# Redesigning a minibinder against a Leptotrichia PsbP C-terminal domain-containing protein

Target sequence: MKKIGLGLFLMISMATFSAPNFVDVNRIRKDGYTIYQDIDSTFAFIQETREMKVAVTLYFSDEGSPKAVKDIFKKVAPSNLRLLGEMENSRAYIQKFYESSTGKYMYNIVAKREKVKGCYVTALLTVNGEVSEKKLSRITDIVITNVEQYLRK

Starting binder: DDDDDDYEEAVELVREIRDELDDADSILKSERLVALAFALLRLLRRRRLSRRSLRRFLRRRARRYRRAFRRLRRR

The two are predicted to dock like this:
């Protein structure tokens, strides 16, 4: 975990960046996340359990929107990610991918709410098997709720 | 309408260099590509750089990511 965050930080260490003041970094770490990216107007942290890997990315941009984030993600996603479907609920856009190189499924979750203007909350769930829509909706709600609590506004 | 054109140009340019990024895992690569797209969009709207200059920016950024990622993987 430290190696990924350190490598990303070293890649960008020629220009020092830190999370915006409204991001509760201490609480993120206390909840068991490892911070692995703090560059190029992004802040990313990851946690892996037995069941799934949850990679949260905060994108900071005056030029975007939640819809733009999910549209751009789909269009620029690495070629080994195959889009299987898109769905949404009241809280998020959700894009389902299959990663051919690993045989895993990935769900890109993009929160519809901009709790802090210009801060886009996303999560990428990696799982070994497909998740039902009902379970996915519950996971989405929990993840978005928890991540928004890390934004002190 | 101009905003839609700027989005499509940023996406197109990022897609041109997508395979030049080193073999980072899909999570990291996806985050970098989205971040690059927003960086390009900002440049398109604020600095009015030529397409050649935007490609040069992208390729320089992609090389930086590749070098840093190789150092991470050697550990």
């Amino acid at each position: 975990m430290k190696k990924i965050g350190l490598g990303l930080f070293l890649m960008i260490s020629m220009a020092t960046f830190s999370a915006p003041n409204f991001v509760d970094v201490n609480r993120i770490r206390k909840d068991g996340y490892t911070i692995y990216q703090d560059i190029d107007s992004t802040f990313a942290f990851i946690q892996e359990t037995r069941e799934m890997k949850v990679a949260v990315t905060l994108y900071f941009s005056d030029e975007g929107s939640p819809k733009a984030v999910k549209d751009i993600f789909k269009k620029v996603a690495p070629s080994n990610l195959r889009l299987l479907g898109e769905m949404e609920n009241s809280r998020a856009y959700i894009q389902k991918f299959y990663e051919s190189s690993t045989g895993k499924y990935m769900y890109n979750i993009v929160a519809k709410r901009e709790k802090v203007k210009g801060c886009y909350v996303t999560a990428l769930l990696t799982v070994n098997g497909e998740v039902s829509e009902k379970k996915l909706s519950r996971i989405t709600d929990i993840v978005i709720t928890n991540v928004e609590q890390y934004l002190r506004k | 309408d101009d905003d839609d054109d700027d989005y499509e140009e940023a996406v197109e340019l990022v897609r041109e260099i997508r395979d030049e990024l080193d073999d980072a895992d899909s999570i990291l690569k996806s985050e970098r590509l989205v971040a690059l797209a927003f960086a390009l969009l900002r440049l398109l709207r604020r600095r009015r750089l030529s397409r050649r200059s935007l490609r040069r920016f992208l390729r320089r950024r992609a090389r930086r990511y590749r070098r840093a990622f190789r150092r991470l993987r050697r550990r």

The site on this PsbP C-terminal domain-containing protein spanned a sheet bearing Tyr36, Thr57, Tyr59, Met106 and Leu124, a helix bearing Ile72, Phe73, Lys75 and Val76, and acidic loops at Asp40 and Asp62–Glu63. The 75-residue binder laid helix 2 across the site, with helix 1 against the target helix and helix 3 near target Asp40.

All structures and outcomes here are in silico predictions, not measurements. Each candidate was built on and compared with the best design so far, called the template. Changed residues belong to the binder, and their contact partners to the target.

## 1. S26T/A68Q

Ser26, on helix 2, hydrogen-bonded to target Asn80 and Glu99 and rested against Leu81 and Met106. Binder Ala68, on helix 3, had no steady contact.

The pair gave a predicted gain and became the template. Thr26 kept those contacts and added packing against Glu99, while Gln68 grazed Asp38 and Ile39. Threonine retains the hydroxyl and adds a methyl, which may suit this partly polar patch, though neither change was tested alone.

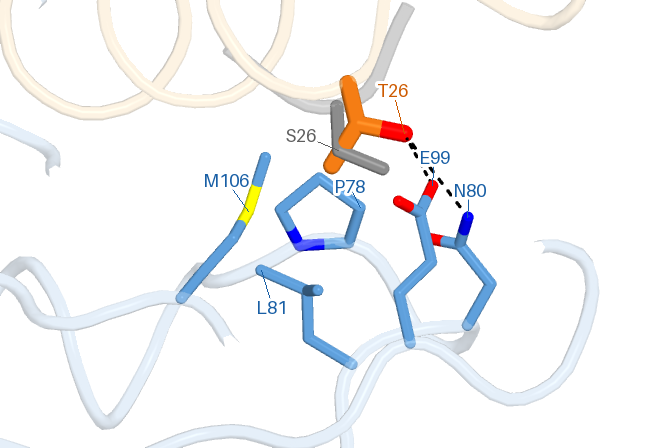
S26T beside target Asn80, Leu81, Glu99 and Met106, with the old side chain gray, the new one orange and target residues blue. Here and below, any dashes link polar atoms that lie close in one sampled model; the text follows the consensus of the predictions, so the two can differ.

## 2. Y7L/R18Q/R45A/Y65F

On helix 1, Tyr7 and Arg18 hydrogen-bonded to the target backbone at Ile72 and Ala77, respectively. Arg45, on helix 2, held Glu63 by a salt bridge and a backbone hydrogen bond. Tyr65, on helix 3, lay against Ile39 and hydrogen-bonded to Asp40.

A large predicted loss followed. Leu7 and Phe65 still met Ile72 and Ile39, but all four hydrogen bonds and the salt bridge were gone. Removing so many polar links probably outweighed the surviving packing.

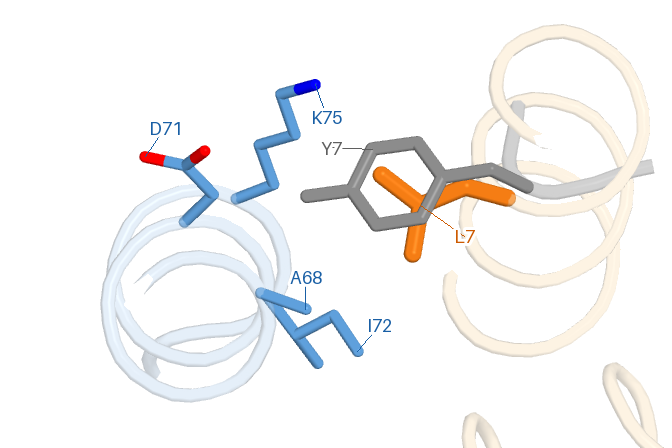
Y7L near target Ala68, Asp71, Ile72 and Lys75.

## 3. D1N/Y7E/R18S/R48G

Tyr7 and Arg18 again started with their backbone bonds to target Ile72 and Ala77. Loop residues Asp1 and Arg48 had no steady partners.

This set was expected to enhance affinity and became the new template. Glu7 lay against Ile72, while Asn1, Ser18 and Gly48 made no lasting contact. Binder Phe38 gained target Ala68, and binder Ile27 lost Lys53. These contacts do not readily explain the gain, but both backbone bonds were evidently dispensable, casting suspicion on positions 45 and 65 in candidate 2.

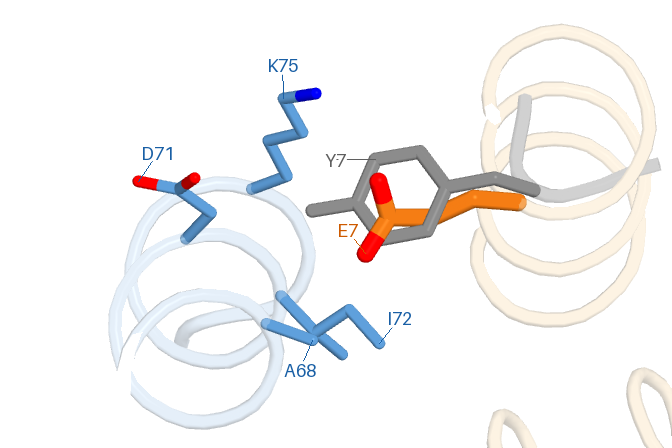
Y7E near target Ala68, Asp71, Ile72 and Lys75.

## 4. R42S/R46N/Y65H/Q68Y

On helix 2, Arg42 formed a salt bridge with target Asp62, and Arg46 with both Asp62 and Glu63. Tyr65 engaged Ile39 and Asp40, and Gln68 brushed Ile39.

The candidate was predicted to be strongly deleterious. Ser42 and Asn46 scarcely reached Glu63, His65 had no steady partner, and Tyr68 only skimmed Asp38. Short neutral side chains probably could not replace arginine at the acidic loop.

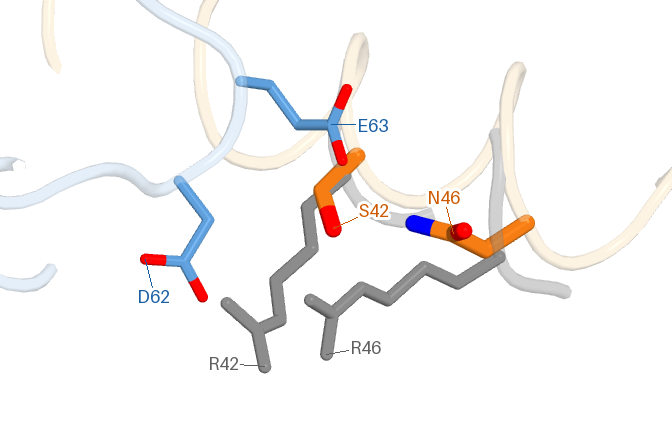
R42S and R46N opposite target Asp62 and Glu63.

## 5. L41W/R61N

Leu41, on helix 2, lightly touched target Glu63. Arg61, on helix 3, formed a salt bridge with Asp40.

Together the changes were expected to hurt badly. Trp41 reached Gly64, Ala68 and Ile72, but binder Phe38 lost the first two, and Arg45 lost its backbone bond to Glu63. Asn61 left Asp40 altogether. The indole may have crowded its neighbors, gaining contacts at their expense.

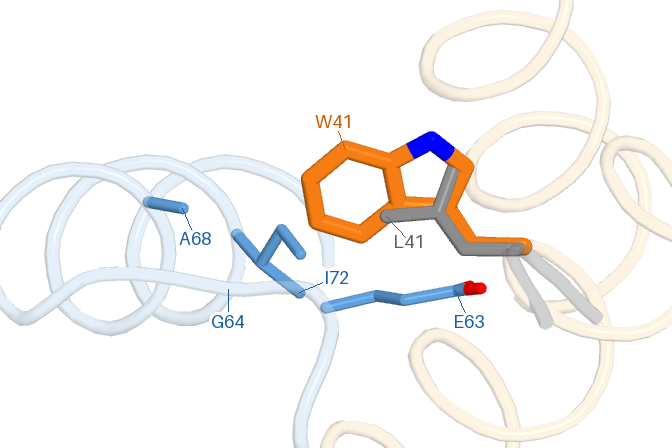
L41W beside target Glu63, Gly64, Ala68 and Ile72.

## 6. E31Y/L33K

Both positions lay on helix 2. Glu31 hydrogen-bonded to target Tyr36 and Thr57, and Leu33 covered Val76 and Pro78.

Predicted affinity fell sharply. Tyr31 spread over Tyr36, Ala44, Thr57 and Tyr59 but made neither hydrogen bond, and Lys33 kept only Val76. The sheet's hydroxyls seemed to prefer a carboxylate, and lysine probably fitted poorly on a nonpolar patch.

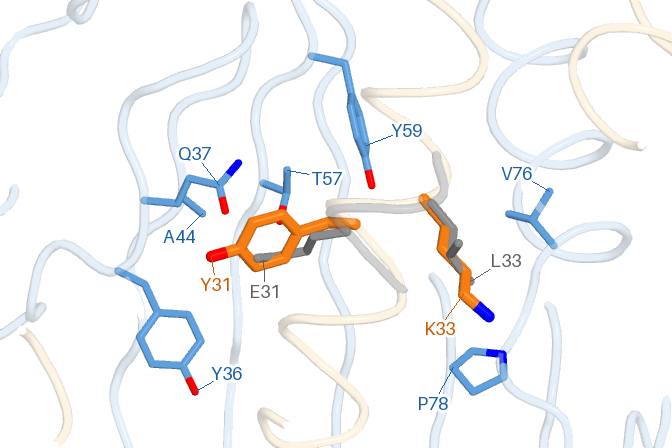
E31Y and L33K with target Tyr36, Thr57, Tyr59, Val76 and Pro78.

## 7. L28I/Y65M

Leu28, on helix 2, made glancing contact with target Tyr36. Tyr65 lay over Ile39 and Asp40, hydrogen-bonding to the latter.

The result was a predicted loss. Ile28 settled against Tyr36, but Met65 retained only packing with Asp40. Giving up tyrosine's ring and hydroxyl may have cost more than the new contact returned.

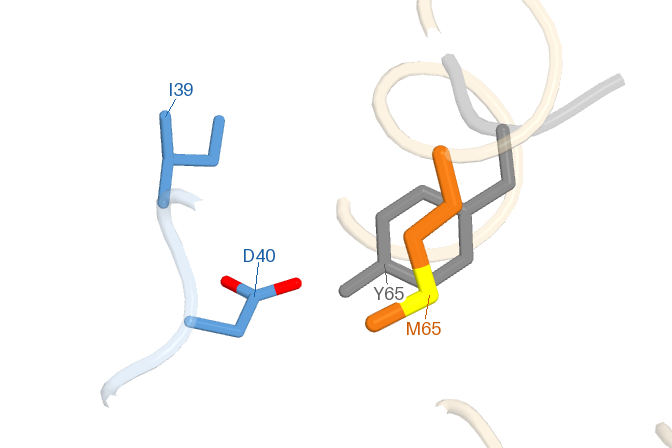
Y65M beside target Ile39 and Asp40.

## 8. E7D/L41S/R42Y/R46H

Glu7 leaned on target Ile72, Leu41 brushed Glu63, and Arg42 and Arg46 made salt bridges to the Asp62–Glu63 loop.

These changes were expected to reduce affinity greatly. Asp7 and Ser41 had no steady contact, and Tyr42 hardly met Glu63. His46 hydrogen-bonded to Glu63, but both arginines' salt bridges were gone, and binder Phe38 and Arg45 lost contacts too. A largely neutral histidine was probably a weak substitute for positive charge.

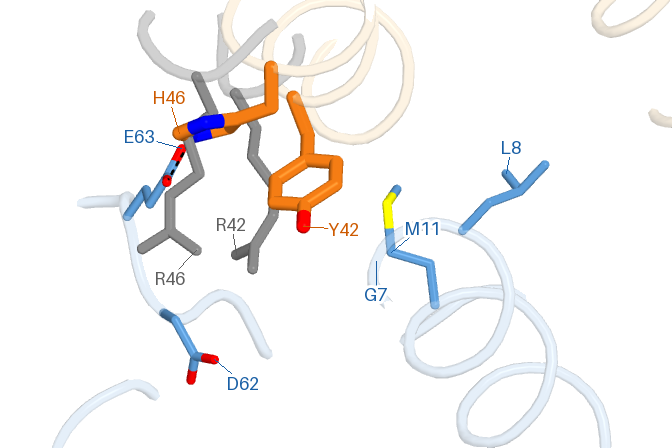
R42Y and R46H near target Asp62 and Glu63.

## 9. Y65M/L72W

Tyr65 held target Ile39 and Asp40, while binder Leu72, farther along helix 3, had no steady partner.

This pairing was predicted to be deleterious. Trp72 reached Tyr36, but Met65 only grazed Asp40, and binder Thr26 lost Met106. As in candidate 7, added contact with Tyr36 apparently failed to make up for removing Tyr65.

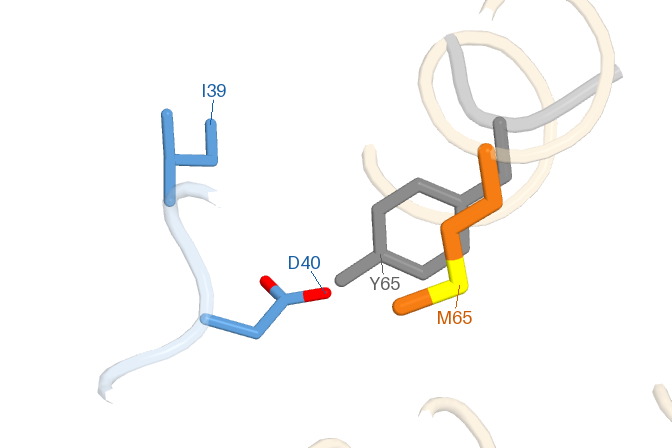
Y65M opposite target Ile39 and Asp40.

## 10. E7L/E31M/L33D/A35V

Glu7 touched target Ile72, Glu31 bonded to Tyr36 and Thr57, and Leu33 covered Val76 and Pro78. Ala35, on helix 2, sat at the edge of Asp40, Thr42 and Tyr59.

The model gave a large predicted loss, and the binder shifted. Leu7 kept Ile72 and Val35 met Tyr59. Met31 touched Gln37, Ala44 and Thr57 without hydrogen bonding, Asp33 lost Pro78, and binder Arg46 separated from Asp62. As in candidate 6, losing the carboxylate at 31 while placing charge at 33 likely mismatched both patches.

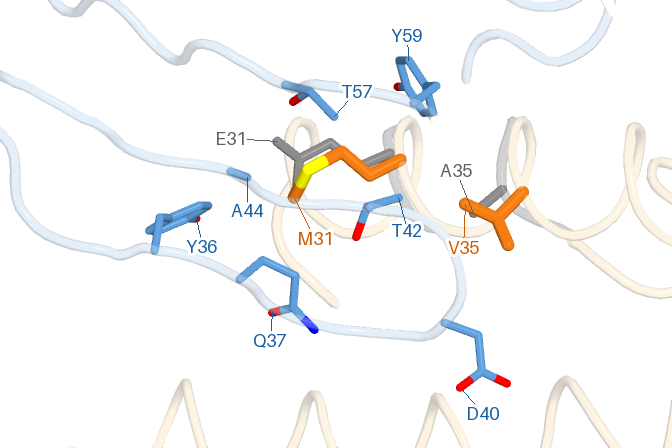
E31M and A35V near target Tyr36, Gln37, Ala44, Thr57 and Tyr59.

## 11. A37L/R45K/R64Q/Y65F

Ala37, on helix 2, skimmed target Ile72, and Arg64, on helix 3, skimmed Asp40. Arg45 gripped Glu63, and Tyr65 bonded to Asp40.

The combination was expected to hurt considerably. Leu37 reached Ile72 and Val76, but binder Val11 and Phe38 lost contacts nearby, suggesting crowding. Lys45 and Phe65 kept only faint contact, and Gln64 none. Even these conservative replacements at 45 and 65 failed to preserve the polar bonds.

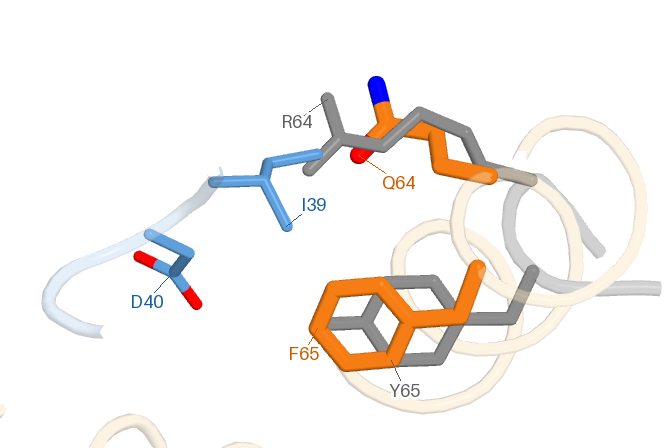
Y65F and R64Q beside target Ile39 and Asp40.

## 12. E8D/I27R/R45L/R71I

Glu8, on helix 1, formed a salt bridge with target Lys75. Ile27, on helix 2, nestled among Ala55, Met106 and Leu124. Arg45 held Glu63, and Arg71, on helix 3, had no steady contact.

The predicted loss was severe, and the model could not place the binder reliably. With no contacts to read, one plausible cause was forcing arginine into a hydrophobic pocket while offering leucine to an acidic loop.

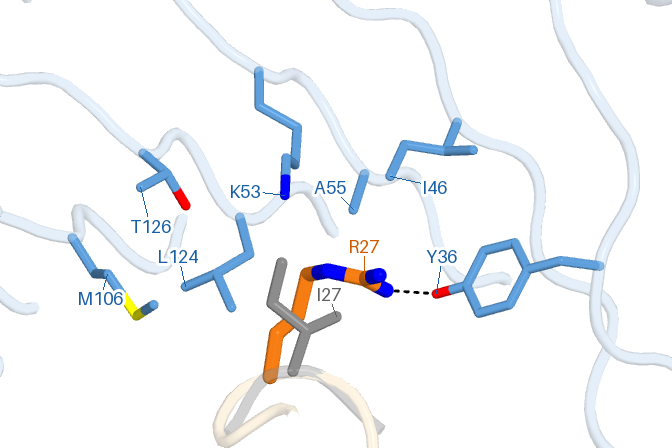
I27R near target Ala55, Met106 and Leu124.

## 13. E31L/F38V/R42K/Y65A

Phe38, midway along helix 2, sat against target Ser61, Gly64, Ala68, Val69 and Ile72. Glu31 bonded to Tyr36 and Thr57, Arg42 to Asp62, and Tyr65 to Asp40.

This candidate was predicted to be highly deleterious, and its binding position was uncertain. Valine probably could not fill the space left by phenylalanine, while Leu31 and Ala65 lacked side-chain hydrogen-bonding groups.

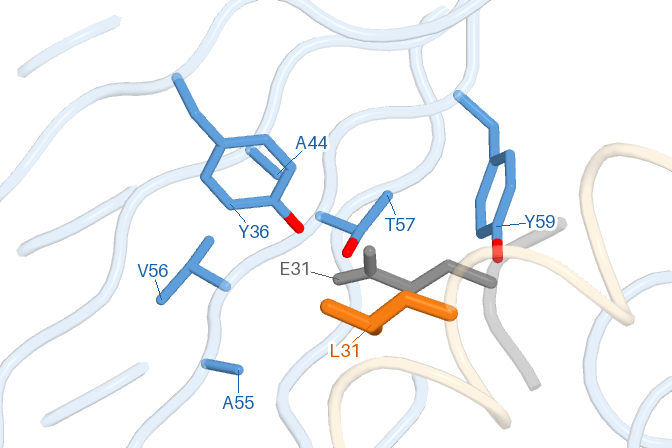
E31L near target Tyr36, Ala44, Thr57 and Tyr59.

## 14. E7A/F38P

Glu7 rested on target Ile72, and Phe38 filled the hollow between that helix and the loop around Gly64.

Affinity was expected to drop steeply, and no dependable arrangement emerged. Proline was the likelier cause, since it removes the aromatic ring and tends to break a helix, although E7A may have contributed.

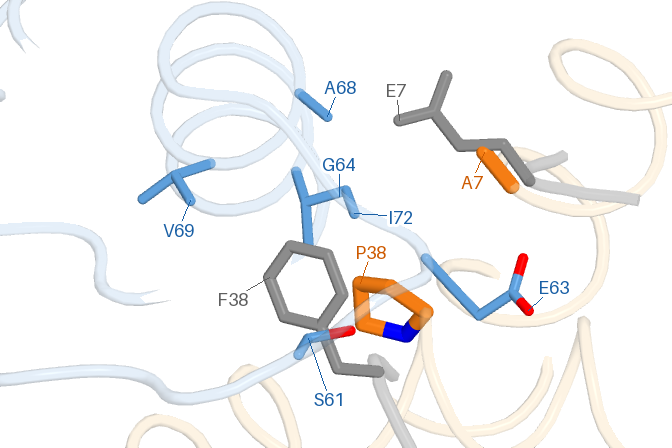
F38P and E7A, laid onto the template's pose, with target Ser61, Gly64, Ala68, Val69 and Ile72.

## 15. D25E/L28I

Asp25, in the loop before helix 2, had no steady target contact. Leu28 brushed target Tyr36.

The two changes produced a large predicted loss. Glu25 remained without a partner, Ile28 lay against Tyr36, and binder Thr26 lost Met106. Such small differences do not explain the size of the loss. Aspartate often caps the start of a helix, so a disturbed cap was one possibility.

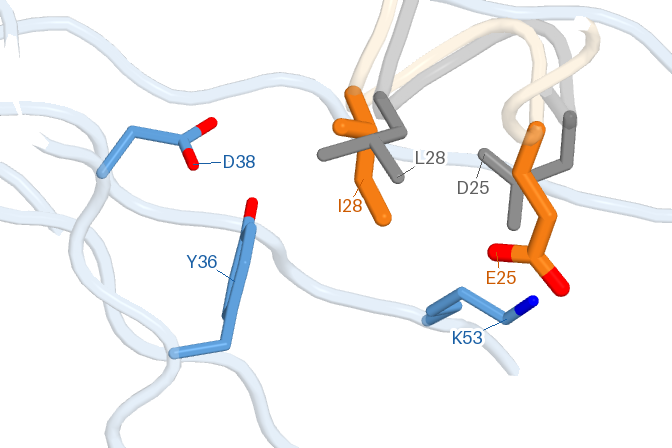
L28I and D25E near target Tyr36, Asp38 and Lys53.

## 16. E7Y/S18R/R32Q/Q68R

Glu7 touched target Ile72, Ser18 had no steady partner, and Gln68 grazed Ile39. Arg32, on helix 2, hydrogen-bonded to Gln37 and lay along Gln37 and Ile39.

The set was expected to reduce affinity substantially. Tyr7 and Arg18 restored their backbone bonds, and Arg68 added a salt bridge to Asp38. However, Gln32 kept only the hydrogen bond, and binder Val11, Phe38 and Arg42 lost their links to Val76, Ala68 and Asp62, respectively. New peripheral bonds may have come at the expense of the central fit.

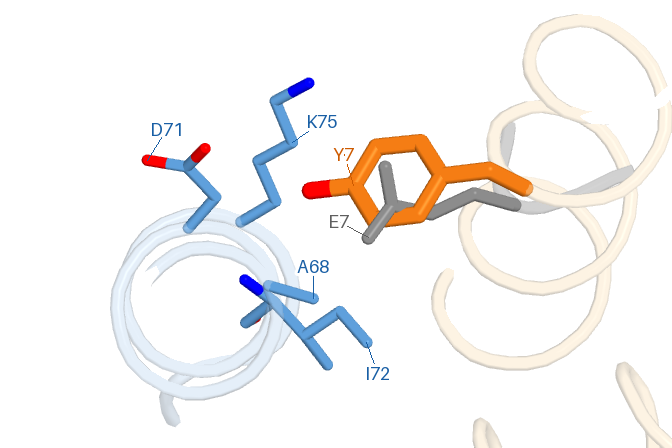
E7Y near target Ala68, Asp71, Ile72 and Lys75.

## 17. I27V/K29V/R32L/R46L

Along helix 2, Ile27 met target Ala55, Met106 and Leu124, and Lys29 lay on Pro78. Arg32 engaged Gln37 and Ile39, and Arg46 paired with Asp62 and Glu63.

These changes were expected to hurt markedly. Val29 kept Pro78, but Val27 reached only Leu124, and neither leucine held a contact. Binder Val34 and Tyr65 also lost some packing. An underfilled pocket and missing polar links probably both contributed.

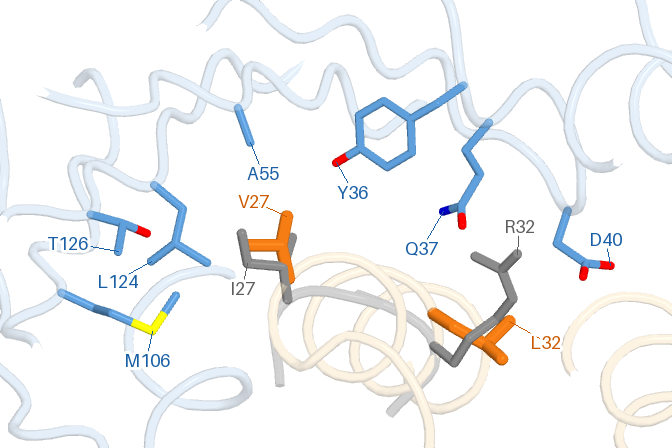
I27V and R32L with target Gln37, Ala55, Met106 and Leu124.

## 18. E8Y/T26F/L33W/R61M

Glu8 and Arg61 formed salt bridges with target Lys75 and Asp40, respectively. Thr26 bonded to Asn80 and Glu99, and Leu33 covered Val76 and Pro78.

A heavy predicted loss resulted, with no trustworthy placement of the binder. Large rings at 26 and 33 may have overfilled their sites, and the new side chains could form neither salt bridge.

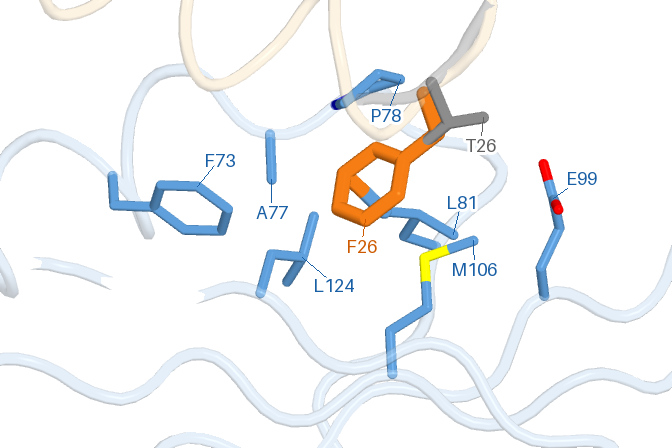
T26F near target Pro78, Leu81, Glu99 and Met106.

## The final design

Candidate 3 was the best overall, carrying D1N/Y7E/R18S/S26T/R48G/A68Q. It showed a large predicted gain over the starting binder, and its interface was modelled with confidence.

Final binder: NDDDDDEEEAVELVREISDELDDADTILKSERLVALAFALLRLLRRRGLSRRSLRRFLRRRARRYRRQFRRLRRR

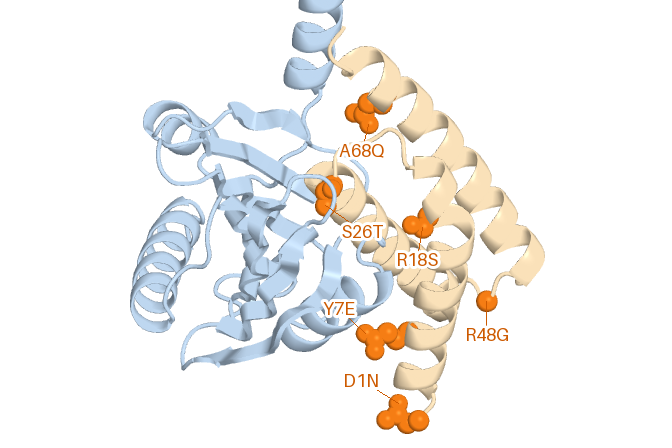
The final complex, with the target pale blue, the binder pale orange and side chains that differ from the start as orange spheres.

## What this target wants

Every candidate combined changes, so preferences at single positions remain inferences.

The predictions favor a well-fitted hydrophobic face on helix 2: Ile27 against target Ala55, Met106 and Leu124, Leu33 over Val76 and Pro78, and Phe38 beside Gly64, Val69 and Ile72. Binder Val11, Val14 and Val34 added packing on the target helix but were never varied.

Around that face, they favor matched polar groups: a small hydroxyl-bearing residue at 26 for target Asn80 and Glu99, glutamate at 31 for Tyr36 and Thr57, and arginine at 32 for Gln37. Arginines at 42, 45 and 46 suited the Asp62–Glu63 loop, Arg61 and Tyr65 suited Asp40, and Glu8 complemented Lys75. Backbone bonds from binder positions 7 and 18 were unnecessary.

The predictions disfavor charge at 27 or 33, a smaller residue or proline at 38, extra bulk at 37 or 41, an aromatic ring at 26, and trading hydrogen bonds or salt bridges at 31, 45, 46 or 65 for nonpolar side chains.